Substitutions in a nanobody against a YCII-related protein

The target is a YCII-related domain-containing protein from Hyphomicrobiales.

Target sequence: MLIVRLAYNAPGKENERAQNLAAHSAHLRSGMAKLLQSGPIYAADGERVGALIVFDAQDFAEVEAFSAADPFVSSGVYNEVRLMRWEKTIG

Starting nanobody, numbered sequentially along the chain: QVQLQESGGGVVGPGGSLRLACAFSGRTSSISLAAWFRQTPGEERDFVAAIIEADRSTSYGDFVEGRFTITRDNAKNTVNLQMNFLKPEDTADYYCAAFVRIAPGIHRFYWGQGTQVTVSS

Modelled complex:
Amino acid sequence: MLIVRLAYNAPGKENERAQNLAAHSAHLRSGMAKLLQSGPIYAADGERVGALIVFDAQDFAEVEAFSAADPFVSSGVYNEVRLMRWEKTIG
Amino acid sequence: QVQLQESGGGVVGPGGSLRLACAFSGRTSSISLAAWFRQTPGEERDFVAAIIEADRSTSYGDFVEGRFTITRDNAKNTVNLQMNFLKPEDTADYYCAAFVRIAPGIHRFYWGQGTQVTVSS
């Protein structure tokens, strides 16, 4: 199934982001989950507010485990994570 | 629906040790990760340590340099931070945090009130 993850940045975590960026990138590329698309998201004023990932996963628990192991979650770079099932109808 | 309460802060000389504890109450089965952060006045909160509930793997901020140890006590519903070889630079308010599943598919950090650690030179 396709699962969308929206992860939202905590304010003022620029240092933690810099410290954990390499580990976060390695986690995304680890093969622990199948990522179809990944990228930053921005508010209308151009502020980077988080990231979106589209997973091809067996269930929500697989993506929950991936998120719990994400260095950006454990270091507090992300303040909130939302998971939703998604159906691609156009594209 | 998770409450966090820190304890164990205080004043210590350089090179000393303190043990911080954080008690969880409420819906503690929904905690996926427990952590400690610290903050000095006028600055953002810095990551100190985290422990993942599922496999007890740990991570630390670079400034920790092997001096601190995070542990989880499921029987007491606590997360603890053993701090050794304390330096004046470690002076801060220390905050307990938990990453909690608050609804299906929604996870959010919850924070304690903080406990002051002062390392006097």

All structures and binding outcomes here are computed predictions, not measurements.

Step 1. Problem: Might the G105L variant be expected to bind the target more poorly? Solution: Yes, poorer binding is expected. The substitution puts a bulky, less flexible residue into the binder's CDR3 loop. Neither version has a reliable placement on the target, so contacts cannot explain the drop. The starting design remains the parent sequence.

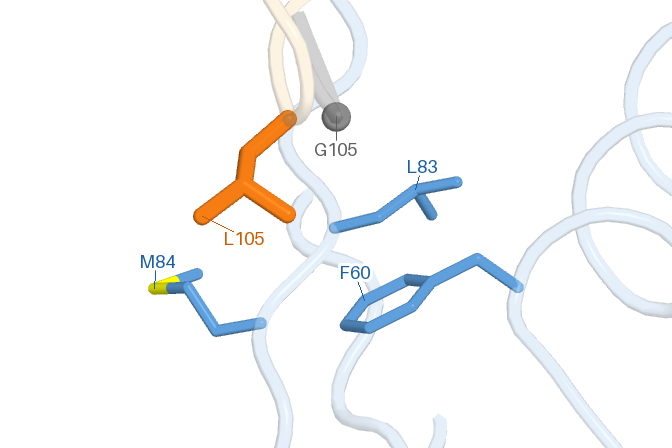
G105L near the target's Phe60, Leu83 and Met84, with the old side chain gray, the new one orange and target residues blue. Here and below, any dashes link polar atoms that lie close in one sampled model; the description keeps to bonds found in a majority of the models.

Step 2. Problem: Does F99T weaken or strengthen the binder's predicted grip? Solution: It weakens it. A large aromatic side chain in CDR3 becomes a small polar one. Losing nonpolar surface may matter, but the binder's position is uncertain both before and after. The binder keeps Phe99.

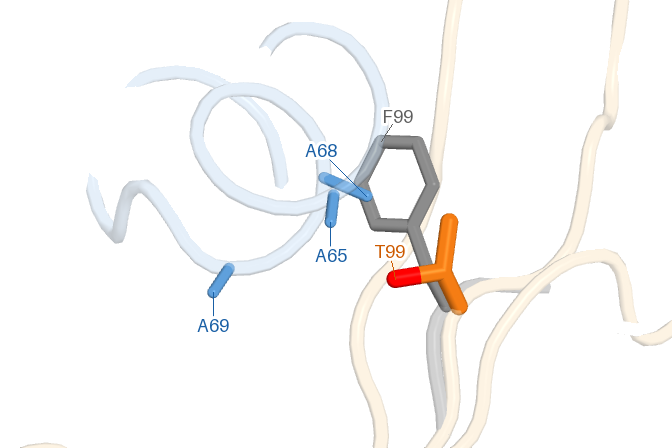
F99T near the target's Ala65, Ala68 and Ala69, with the old binder laid onto the new pose.

Step 3. Problem: After F109N, how well is this binder predicted to bind? Solution: Probably less well than before. A hydrophobic CDR3 ring gives way to an amide, which needs hydrogen-bond partners if buried. There are no dependable contacts to compare, and the binder keeps Phe109.

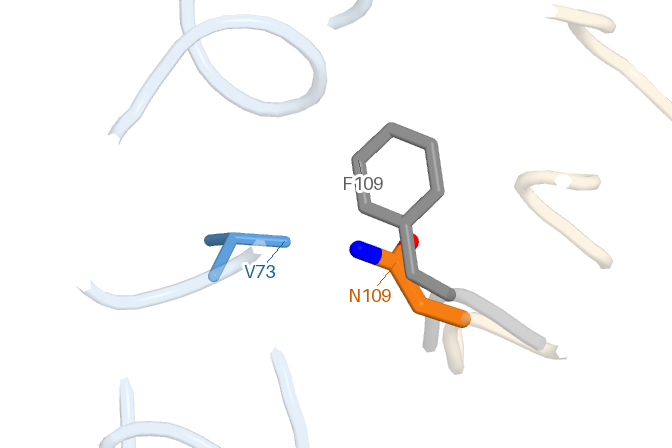
F109N near the target's Val73, with the old binder laid onto the new pose.

Step 4. Problem: Is predicted binding worse or better with F99G? Solution: Worse. Glycine removes the side chain and loosens the CDR3 backbone. The pose is still unresolved, but together with the threonine result this suggests that binder position 99 benefits from its ring. The parent sequence stands.

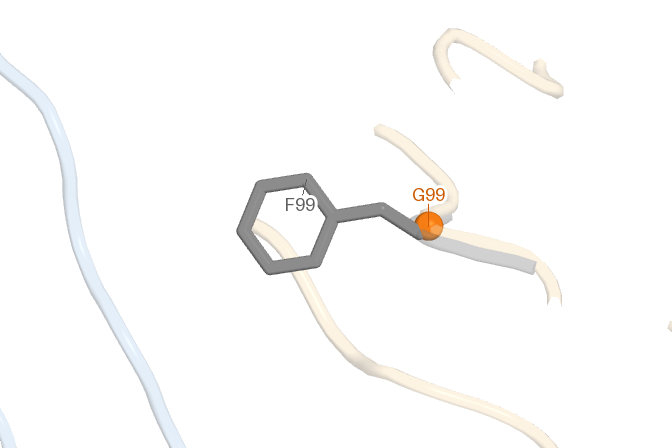
F99G, with the old binder laid onto the new pose and no target residue close enough to draw.

Step 5. Problem: Would you keep the R108Y variant or drop it? Solution: Drop it; predicted binding suffers. The binder's CDR3 trades a flexible, positively charged side chain for a neutral ring. Neither version docks convincingly, so the loss cannot be traced to a particular contact.

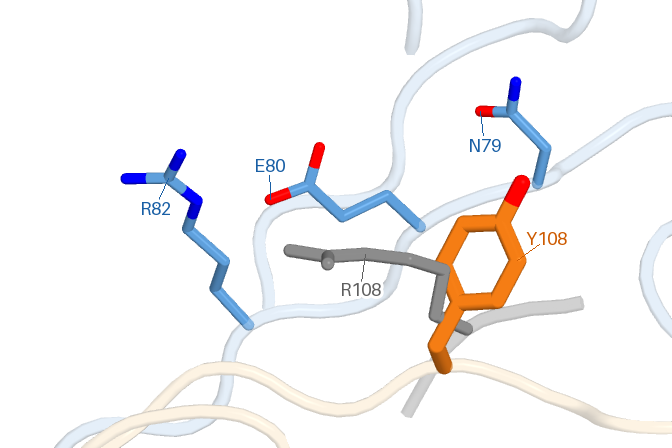
R108Y near the target's Asn79, Glu80 and Arg82.

Step 6. Problem: How does predicted binding shift, if at all, with I106F? Solution: It shifts downward. This CDR3 position stays hydrophobic but loses isoleucine's branched shape, which generally suits an extended backbone. With no trustworthy pose on either side, the cause is open. The binder keeps Ile106.

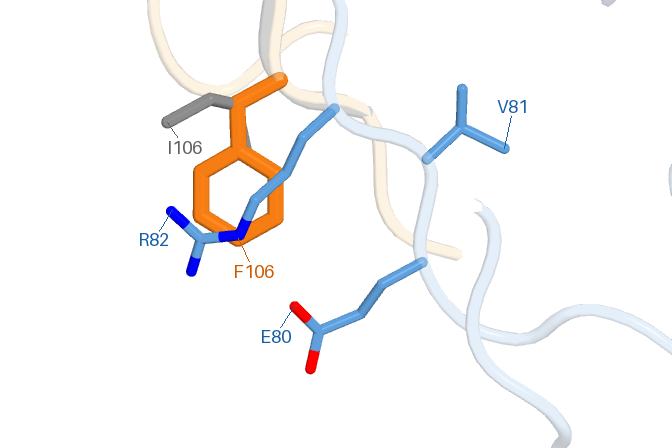
I106F near the target's Glu80, Val81 and Arg82.

Step 7. Problem: Might the H107F variant be expected to bind the target more poorly? Solution: No; it should bind far better. With histidine at this CDR3 position, the binder has no settled pose. With phenylalanine, one emerges: the binder's Phe107 rests against the target's helical Glu64 and strand residues Val81 and Leu83, and its backbone hydrogen-bonds to that of Val81. A nonpolar ring probably suits this largely greasy spot better than polar histidine does, helping CDR3 align with the strand. This variant becomes the parent sequence.

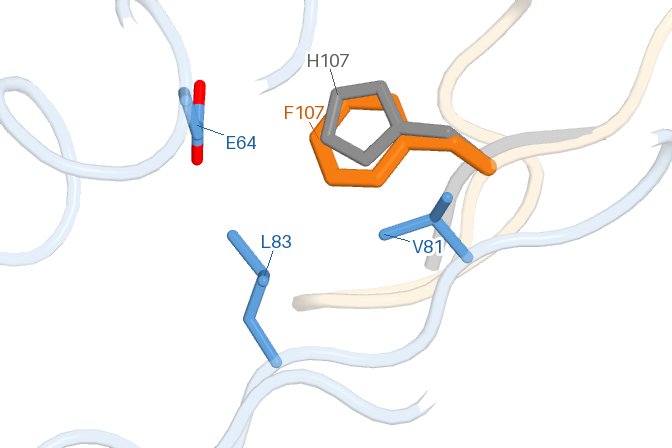
H107F with the target's Glu64, Val81 and Leu83.

Step 8. Problem: Does F99L weaken or strengthen the binder's predicted grip? Solution: It weakens it greatly. In the parent sequence, CDR3's Phe99 lies against the target's Val73 and Val81. With leucine, the binder no longer docks reliably. Leucine is also hydrophobic, so the size or flat shape of the ring seems to matter in spanning these valines. Phe99 stays.

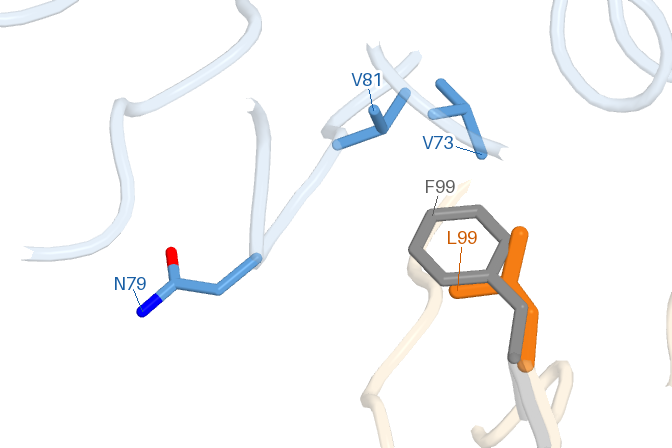
F99L near the target's Val73, Asn79 and Val81, with the variant laid onto the earlier design's pose.

Step 9. Problem: After F107W, how well is this binder predicted to bind? Solution: Probably far less well than before. The binder's Phe107 nestles among the target's Glu64, Val81 and Leu83, whereas tryptophan leaves the placement in doubt. Its larger ring system may not fit while the backbone stays bonded to the target's Val81. Phe107 stays.

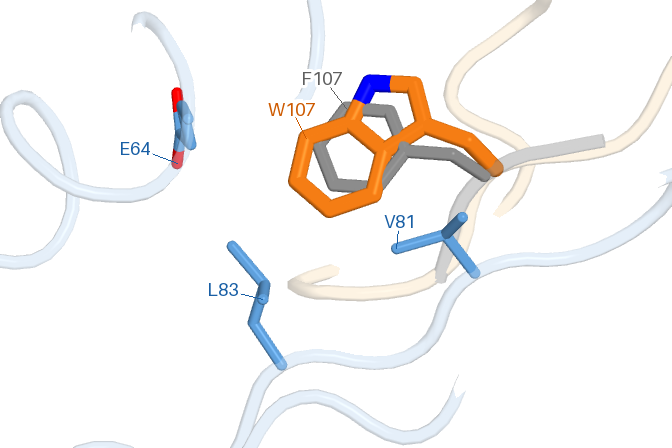
F107W with the target's Glu64, Val81 and Leu83.

Step 10. Problem: Is predicted binding worse or better with S59D? Solution: Much worse. Ser59, in the binder's CDR2, only grazes the target's Ser74, yet aspartate leaves no credible pose. So light a contact does not explain so large a loss, though a negative charge may be poorly accommodated here. Ser59 stays.

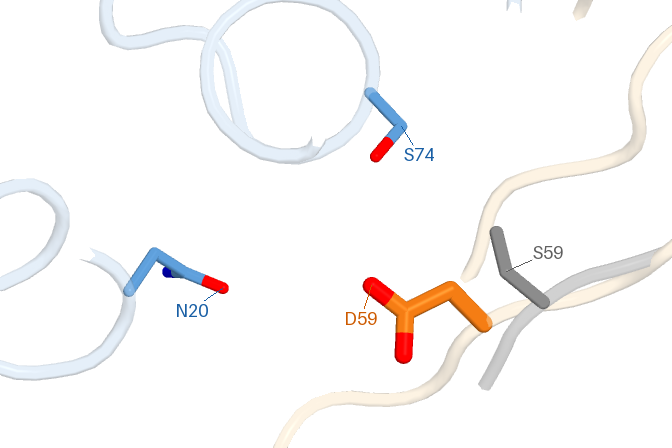
S59D near the target's Asn20 and Ser74.

Step 11. Problem: Would you keep the F107R variant or drop it? Solution: Drop it; predicted binding suffers badly. Arginine could in principle pair with the target's Glu64, but it replaces the ring that also covers the target's Val81 and Leu83, and the defined pose disappears. Taken with histidine and tryptophan, this suggests that the site favors a nonpolar ring of phenylalanine's size.

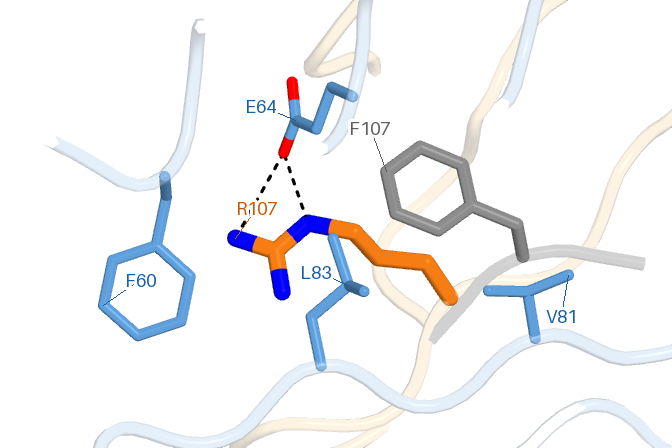
F107R with the target's Phe60, Glu64, Val81 and Leu83.

Step 12. Problem: How does predicted binding shift, if at all, with F109L? Solution: It shifts sharply downward. The binder's Phe109 leans on the target's Val73 and Gly76 and makes a backbone-to-backbone hydrogen bond with the target's Asn79. With leucine, the pose becomes uncertain. Leucine could make the same backbone bond, so the ring's broad face is the likelier loss, consistent with the asparagine result. Phe109 stays.

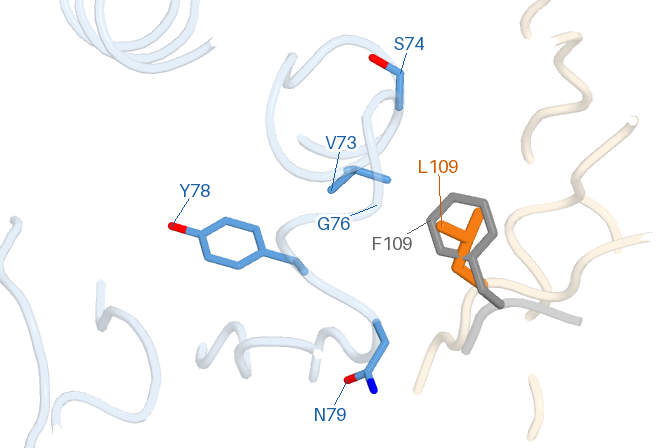
F109L with the target's Val73, Ser74, Gly76, Tyr78 and Asn79.

Step 13. Problem: Might the L33F variant be expected to bind the target more poorly? Solution: Yes, much poorer binding is expected. Leu33, in the binder's CDR1, sits against the target's Ser74. Phenylalanine offers more hydrophobic surface, but the binder loses its clear placement, and the contacts do not reveal why. The parent sequence stands.

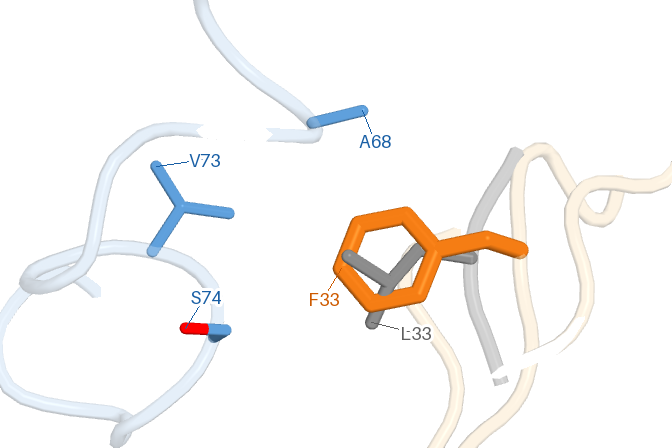
L33F near the target's Ala68, Val73 and Ser74.

Step 14. Problem: Does F99I weaken or strengthen the binder's predicted grip? Solution: It weakens it greatly. The binder's Phe99 covers the target's Val73 and Val81, while isoleucine gives no dependable pose. Threonine, glycine, leucine and isoleucine all fall short here, which points to a need for a large, flat side chain. Phe99 stays.

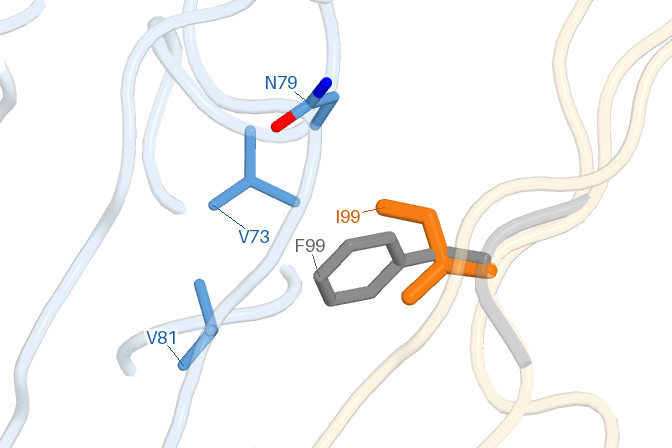
F99I near the target's Val73, Asn79 and Val81, with the variant laid onto the earlier design's pose.

Step 15. Problem: After D55N, how well is this binder predicted to bind? Solution: Probably better than before. Neither aspartate nor asparagine at this CDR2 position touches the target consistently, so contacts do not explain the gain. Removing a negative charge might change the loop's shape or its long-range electrostatics. The new parent sequence carries H107F and D55N.

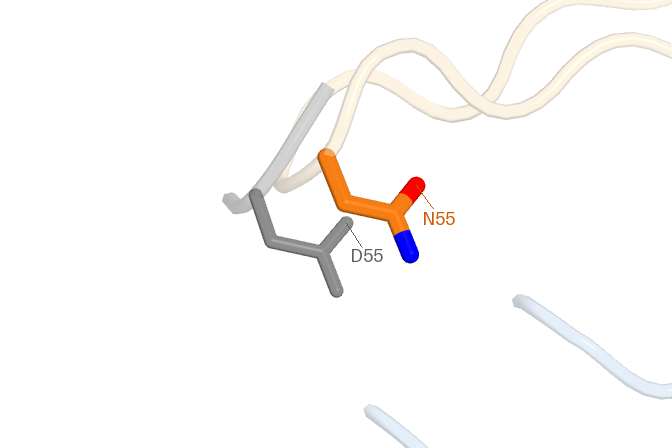
D55N, with no target residue close enough to draw.

Step 16. Problem: Is predicted binding worse or better with L33N? Solution: Much worse. The binder's Leu33 meets the target's Ser74, whereas Asn33 meets the target's Ala68. The binder's Phe37 moves from the target's Gly76 to Ser74, and its Ile106 gains the target's Glu80. Meanwhile, its Glu44 leaves the target's Gly12, and its Arg45 loses a backbone hydrogen bond with the target's Lys13. A small amide may be a poor partner for alanine's methyl group, but the wider rearrangement obscures the cause. The parent sequence stands.

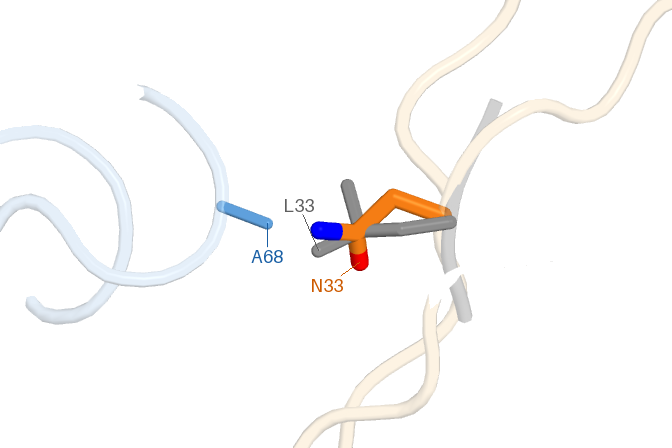
L33N with the target's Ala68, with the old binder laid onto the new pose.

Step 17. Problem: Would you keep the R56G variant or drop it? Solution: Either way; predicted binding hardly shifts. This CDR2 position has no persistent target contact as arginine or glycine, which probably explains why removing the side chain matters so little. With no gain, the parent sequence retains Arg56.

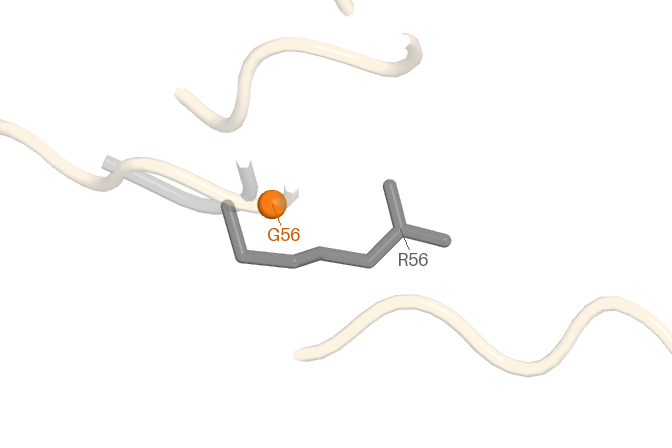
R56G, with no target residue close enough to draw.

Step 18. Problem: How does predicted binding shift, if at all, with R101T? Solution: It shifts sharply downward. Arg101, in the binder's CDR3, forms a salt bridge with the target's Glu64. Threonine has neither the charge nor the reach to replace it, and the pose becomes unreliable. The ion pair probably helps hold the loop against the helix. Arg101 stays.

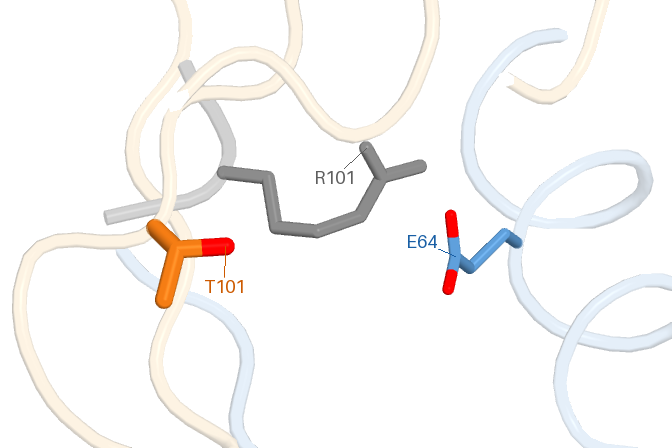
R101T with the target's Glu64.

Step 19. Problem: Might the L33Y variant be expected to bind the target more poorly? Solution: No; it should bind better. The pose shifts, and where the binder's Leu33 touched the target's Ser74, Tyr33 rests on the target's Ala68. The binder's Ser32 gains a hydrogen bond to the target's Glu64, its Phe99 also reaches that glutamate, and its Ile52 meets the target's Ala65. In exchange, its Phe37 leaves the target's Ser75 and Gly76, and its Glu44 leaves the target's Gly12. Fuller engagement of the helix may account for the gain. Asparagine also reaches the target's Ala68, and phenylalanine also has a ring, so neither feature seems sufficient. Tyrosine's hydroxyl may matter, but the contacts do not show how, and phenylalanine was tried without D55N. L33Y is carried forward.

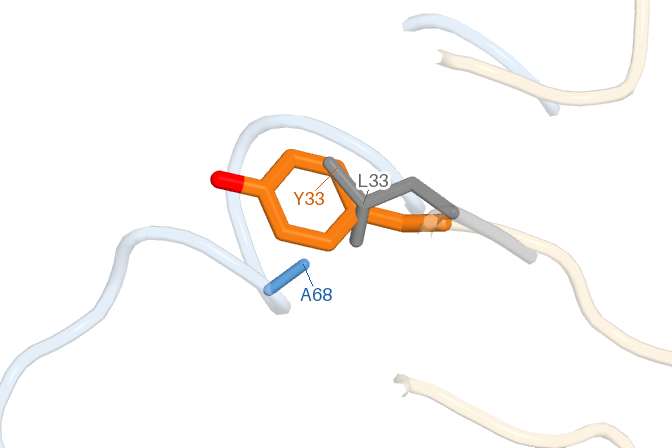
L33Y with the target's Ala68, with the old binder laid onto the new pose.

The best design overall combines L33Y, D55N and H107F. It is predicted to bind far better than the starting nanobody, with moderate confidence in the modelled interface.

Final sequence: QVQLQESGGGVVGPGGSLRLACAFSGRTSSISYAAWFRQTPGEERDFVAAIIEANRSTSYGDFVEGRFTITRDNAKNTVNLQMNFLKPEDTADYYCAAFVRIAPGIFRFYWGQGTQVTVSS

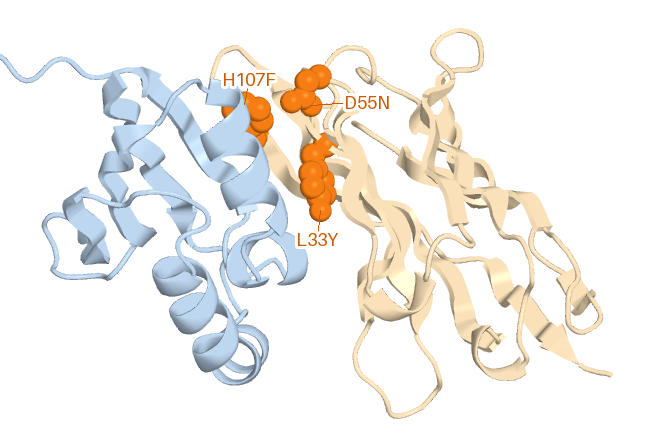
The whole final complex, with the target pale blue, the binder pale orange and side chains that differ from the start as orange spheres.

On this target, the predictions favor a binder whose CDR3 lies along the strand from Glu80 to Leu83 while covering the neighboring helical surface. Phenylalanines carry much of the interface. The binder's Phe107 sits against the target's Glu64 and Leu83, Phe99 spans the target's Glu64, Ser67, Ala68, Val73 and Val81, and Phe109 covers the target's Ala68, Val73 and Ser74. Backbone hydrogen bonds join the binder's Gly105 and Phe107 to the target's Leu83 and Val81, respectively, while the binder's branched Ile106 lies across the target's Glu80 and Arg82.

Around this core, the predictions favor long, positive side chains, with the binder's Arg101 paired to the target's Glu64 and its Arg108 to the target's Glu80. They also favor tyrosine at binder position 33 and, for unclear reasons, asparagine over aspartate at 55. The binder's Ser32, Ile52 and framework Trp111 add contacts with the target's Glu64, Ala65 and Ser74 backbone, respectively, but their contributions are untested. Binder position 56 tolerates losing its side chain.

In the binder, the predictions argue against smaller side chains at 99 or 109, polar or larger ones at 107, loss of the arginine at 101, aspartate at 59, and phenylalanine or asparagine at 33. They also disfavor G105L, I106F and R108Y, though that evidence comes only from designs without a settled pose.